The target is a MoaD/ThiS family protein from Nitrososphaerota. Its site is a stretch of beta strands and loops, bordered by helical segments.

Target sequence: MITVRLLGGVKKIVGQELIRITEPVVKVSYIMDLLRKNAAEPARLNFDNVVIAVNGVDCSILGGMDASAKEGDEVTVVTIVHGGGTAF

Starting design, an 88-residue helical minibinder: SLSVFQQYLKGAREILEAIKPLLEGKEAPYTAKELRKIVNDFREKFEKANDEGKFDEEDTGFTKAELRRKMKRQFAFLLNLLDEVEAQ

This is the structural model for those sequences.
Amino acid sequence: MITVRLLGGVKKIVGQELIRITEPVVKVSYIMDLLRKNAAEPARLNFDNVVIAVNGVDCSILGGMDASAKEGDEVTVVTIVHGGGTAF
Amino acid sequence: SLSVFQQYLKGAREILEAIKPLLEGKEAPYTAKELRKIVNDFREKFEKANDEGKFDEEDTGFTKAELRRKMKRQFAFLLNLLDEVEAQ
């Protein structure tokens, strides 16, 4: 079981706090697709405005959308507030 | 032994583990204010080390500029978690 915890703005966009994935291994792209499928406004969820972290490490360090989560992993998804980070 | 970069990733994961009990409303070793200072101090140490060329591109898989950007996302993730704690 892979547990996906949704926080802050992501929780509001998707309307859920927790998603359980029964597959033993999935790519981060699958997780993003699942979130967008459940969201009223899927376009608000993209790699630029959310972090998908696998066991606390931003997936962009782990291969991005091609990174994997496996059974027992904790996935956390948050919006990034970049108002002060517009120069990034 | 862990590379210099892997030691920094380990530190980021340890900070996440310290944040988690606050997200769950449980007894925790640090306050959100203390953890925010810890994250910011850690970011400053990372940025200085990266600027000084302490990370080998062959080891990290990233240029100095790419690594700065990816780790900025990692720190933003931790700070957004602390924003969630403080919004409770």

All structures are modelled, and every verdict on binding is a prediction drawn from them, not a measurement. Swaps always refer to binder residues, and each candidate is built on and compared with the running best, initially the starting design.

V39I/E44K is expected to make little difference. Both positions lie on binder helix 2 and have no steady contact with the target before or after, which probably explains why even a charge reversal is tolerated. The swaps are not kept.

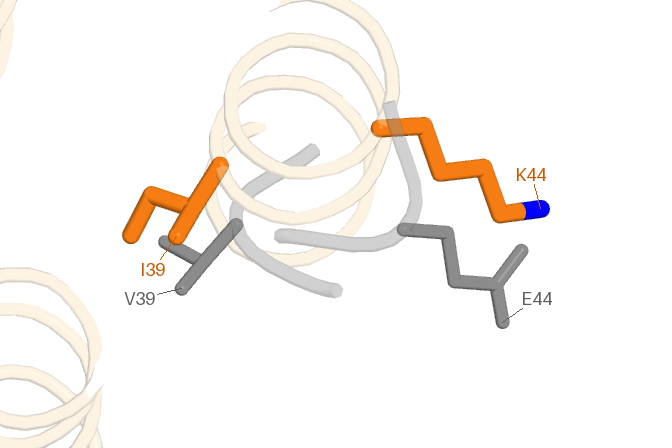
V39I/E44K, with old side chains in gray and new ones in orange; target residues, blue in the close-ups, are too distant to be drawn here. Throughout, dashed lines are the polar contacts of just the one model drawn; some don't hold up in repeat predictions, and the text doesn't count them.

E24S/M71F also comes out about neutral and is set aside. On helix 1, serine gives up a glancing contact with target R5. On helix 3, phenylalanine rests against target I61, which methionine only grazed, but the added hydrophobic contact brings no net predicted gain for the pair.

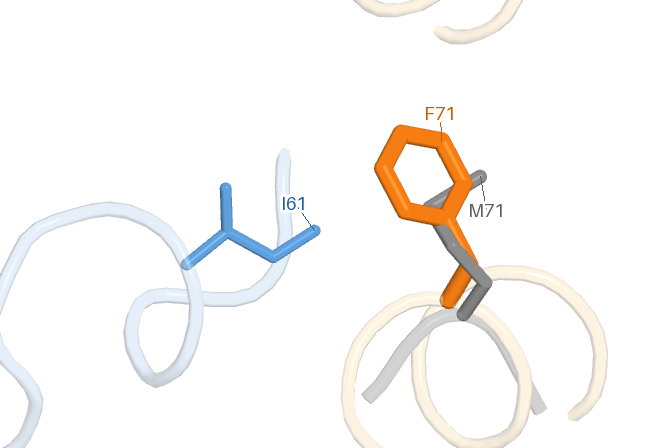
M71F beside target I61.

F77D is expected to hurt badly. Binder F77, on helix 3, covers a mostly nonpolar patch formed by target V51, A53, G56, T76 and V78. Of these, aspartate keeps only V51, and it sits against the negatively charged target D58. The binder shifts, and its K70 and R73 each lose a hydrogen bond to the target backbone. Lost hydrophobic burial and charge repulsion are the likely causes, and F77 stays.

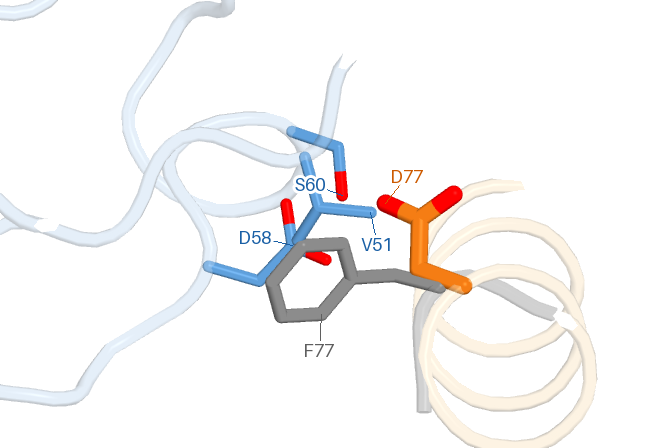
F77D with target V51, D58 and S60, the old binder laid onto the new pose.

For K20G/L81K, the predicted effect is strongly negative. Binder K20, on helix 1, had formed a salt bridge with target E74, while L81, on helix 3, had brushed target L7, T76 and V78. This candidate cannot be placed reliably, so its contacts are unknown. Losing the bridge, putting a flexible glycine in a helix and bringing charge to a nonpolar edge could all contribute.

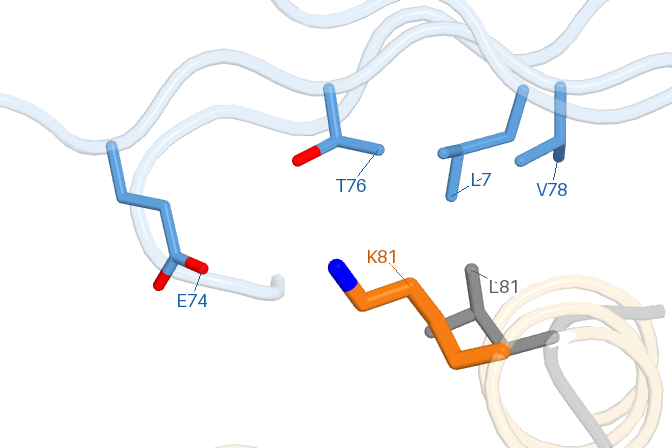
L81K with target L7, E74, T76 and V78.

F5L/N80A is expected to help a great deal and becomes the running best. On helix 3, asparagine had skimmed target V78, T79, I80 and V81, whereas alanine settles against V78. A small, helix-friendly, nonpolar residue plausibly suits that surface better than an amide. On helix 1, leucine loses the contact phenylalanine made with target I61, while binder L9 picks up target V57. The swaps arrive together, so neither can take the credit alone.

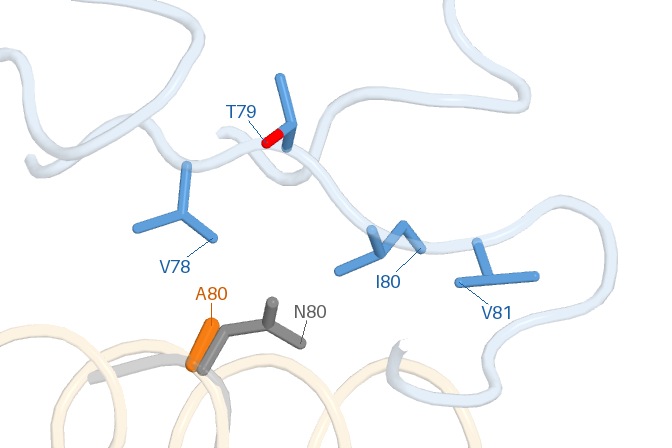
N80A with target V78, T79, I80 and V81.

On that new background, K72I/R73L has a large negative predicted effect. Both positions are on helix 3. Binder K72 had lain against target G83 and G84, hydrogen bonding to the G83 backbone, and isoleucine keeps none of this. Binder R73 had hydrogen bonded to the backbone of target F47 and V50, formed a salt bridge with D58 and leaned on I80. Leucine can supply none of those polar interactions and makes only faint contact.

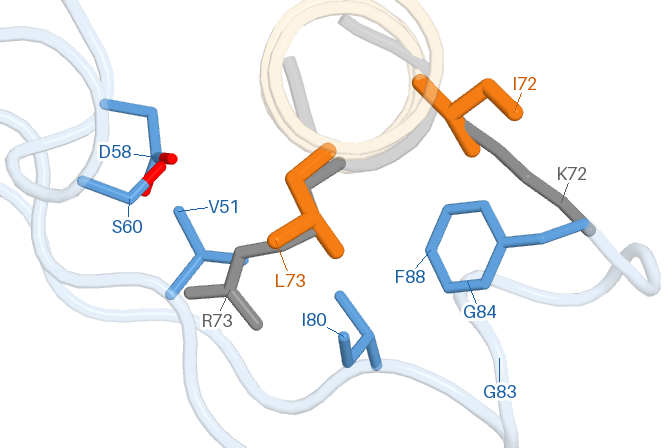
K72I/R73L with target V51, D58, S60, I80, G83, G84 and F88.

E17Q is expected to neither help nor hurt. Binder E17, on helix 1, sits near the like-charged target E74, and glutamine removes that pairing without forming a steady contact of its own. The repulsion may simply be mild. The running best is unchanged.

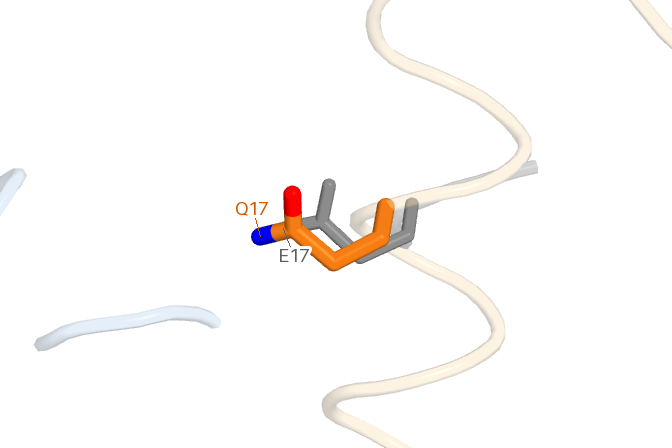
E17Q, with no target residue near enough to be drawn.

With K72L/R73M, predicted binding suffers heavily. Leucine at binder position 72 only grazes target F88. Methionine at 73 preserves the contact with target I80 but loses arginine's backbone hydrogen bonds and salt bridge. This suggests that a long, flexible side chain cannot stand in for arginine's charged tip.

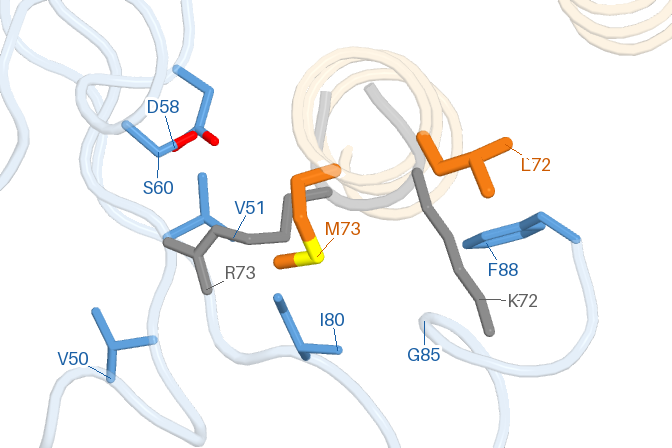
K72L/R73M with target V50, V51, D58, S60, I80, G85 and F88.

L9M/E24R, both on helix 1, is expected to hurt. Methionine touches target V57 and I61 just as leucine did, and arginine gains a salt bridge with target E74 where glutamate had no steady partner. The contacts do not explain the decline, but they do show that a new salt bridge is no guarantee of a better design.

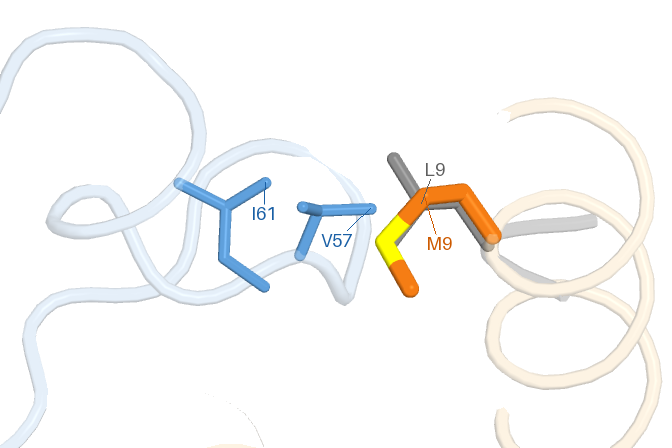
L9M with target V57 and I61.

The predicted effect of Q74L/A80S is sharply negative, and the model finds no dependable placement for the binder. On helix 3, Q74 had hydrogen bonded to the backbone of target G56 and D58 while lying against V57, and leucine cannot make those bonds. Serine adds a hydroxyl where binder A80 met the nonpolar target V78. Either swap, or both, could be responsible.

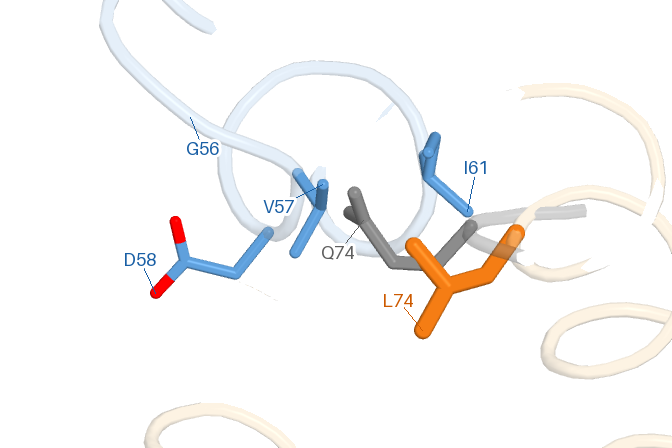
Q74L with target G56, V57, D58 and I61.

E24F/K72A leaves predicted binding about where it was and is not carried forward. Phenylalanine lies against target R5, a contact glutamate lacked. Alanine gives up lysine's hydrogen bond to target G83 and merely brushes G84 and G85. Unless the new ring is masking a loss, binder K72 is dispensable, which points to R73 as the costlier loss when the two were swapped together.

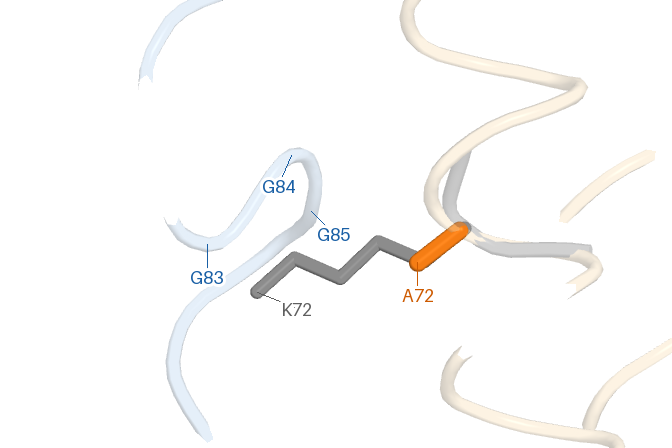
K72A with target G83, G84 and G85.

F62L/F77V is expected to hurt severely, and its bound arrangement is too uncertain to read contacts from. Binder F62, in a loop, had touched target I61, and F77 had covered the patch around target V51 and A53. Valine is hydrophobic but probably too short to span that patch. This fits the F77D result, although F62L may share the blame.

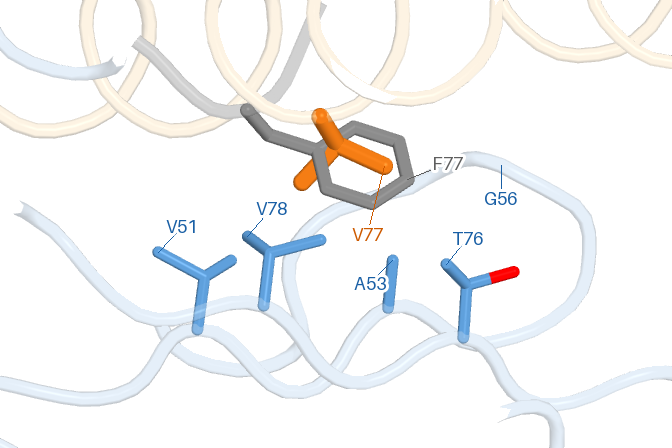
F77V with target V51, A53, G56, T76 and V78.

For L5F/L78F, the predicted effect is positive, making it the running best. Restoring phenylalanine at binder position 5 recovers the contact with target I61. On helix 3, F78 lightly touches target G56, where leucine had no steady contact. Nearby contacts rearrange too: binder Y8, L16 and L23 gain target I61, N55 and L7 respectively, while the losses include binder K70's hydrogen bond to target S60. Broader packing along helix 1 may explain the gain, but neither swap is tested alone.

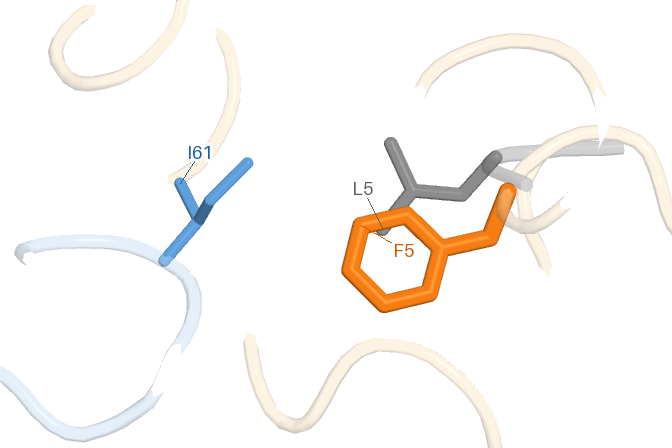
L5F beside target I61.

L16Y is expected to help and is carried forward as the running best. On helix 1, tyrosine keeps leucine's contacts with target N55 and G56 and adds a hydrogen bond to target E74. As a single swap, it owns the improvement. The likely reason is that the ring preserves packing against the loop while the hydroxyl reaches a polar partner beyond it.

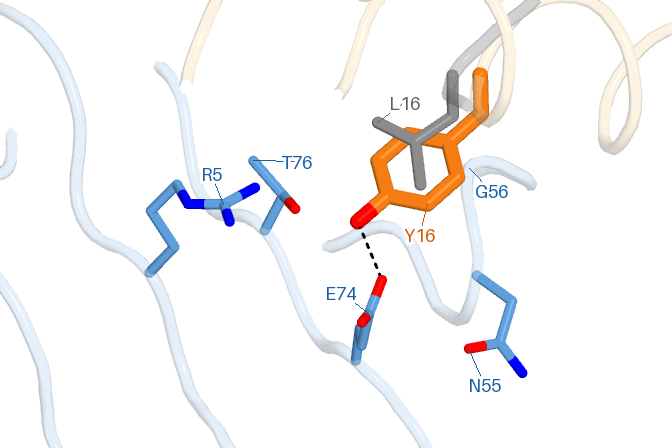
L16Y with target R5, N55, G56, E74 and T76.

The predicted effect of E17N is roughly neutral, so the swap is not kept. Asparagine removes the negative charge near target E74 but finds no steady partner, while binder A76 picks up target I80. Together with E17Q, this suggests that the like-charge pairing costs little.

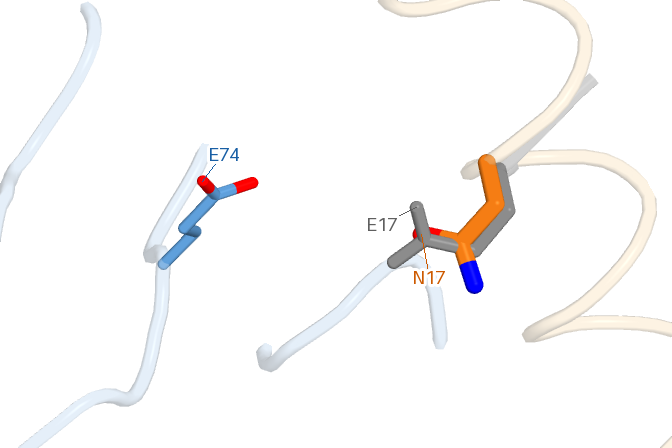
E17N beside target E74.

R13Q/P21A, both on helix 1, has a negative predicted effect and is dropped. Glutamine retains arginine's contact with target V57, and position 21 has no steady target contact either way. Around target I61, binder L9 gains contact while Y8, L67 and K70 lose it. Looser packing there may be the cost, though the swapped residues' own contacts offer no explanation.

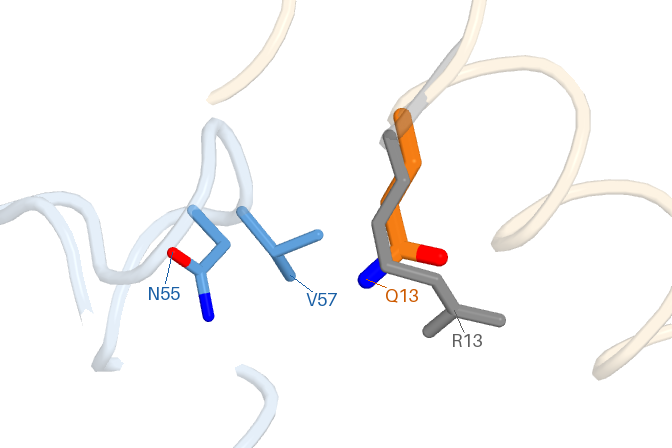
R13Q with target N55 and V57.

The overall best is the L16Y candidate, which differs from the start by L16Y/L78F/N80A, position 5 having returned to phenylalanine. It is predicted to bind far better than the starting design, and its interface is modelled with confidence.

Final design: SLSVFQQYLKGAREIYEAIKPLLEGKEAPYTAKELRKIVNDFREKFEKANDEGKFDEEDTGFTKAELRRKMKRQFAFFLALLDEVEAQ

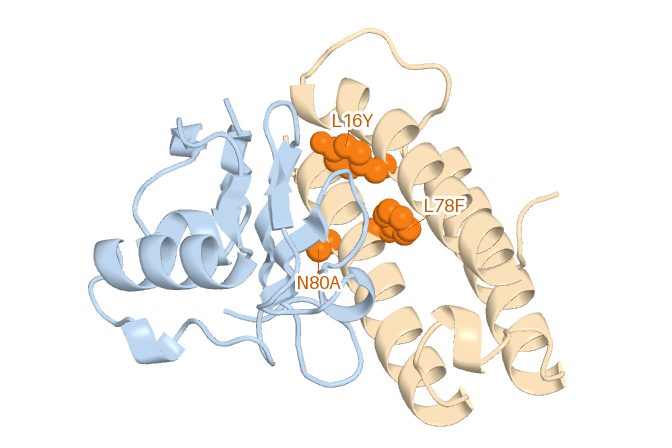
The whole final complex, with the target in pale blue, the binder in pale orange and the L16Y/L78F/N80A side chains as orange spheres.

Against this target, the predictions favor an interface centered on binder helix 3. It wants a large hydrophobic ring at 77 over the patch around target V51 and A53, and arginine at 73 to pair with target D58 and bond to the nearby backbone. Glutamine at 74, bonding to the target's loop backbone, and a small nonpolar residue at 80, against target V78, also appear to suit it, although the evidence for 73, 74 and 80 comes from paired swaps. On helix 1, the favored arrangement has tyrosine at 16 and lysine at 20 engaging target E74, while binder F5 and Y8 join F62 and L67 around target I61.

The predictions argue against an acidic or short side chain at binder position 77, and against trading the polar groups at 73 or 74 for plain hydrophobic ones. Glycine at 20 combined with lysine at 81 is also best avoided. Little is expected from neutralizing binder E17 or from changing positions 39 and 44, which lie away from the interface.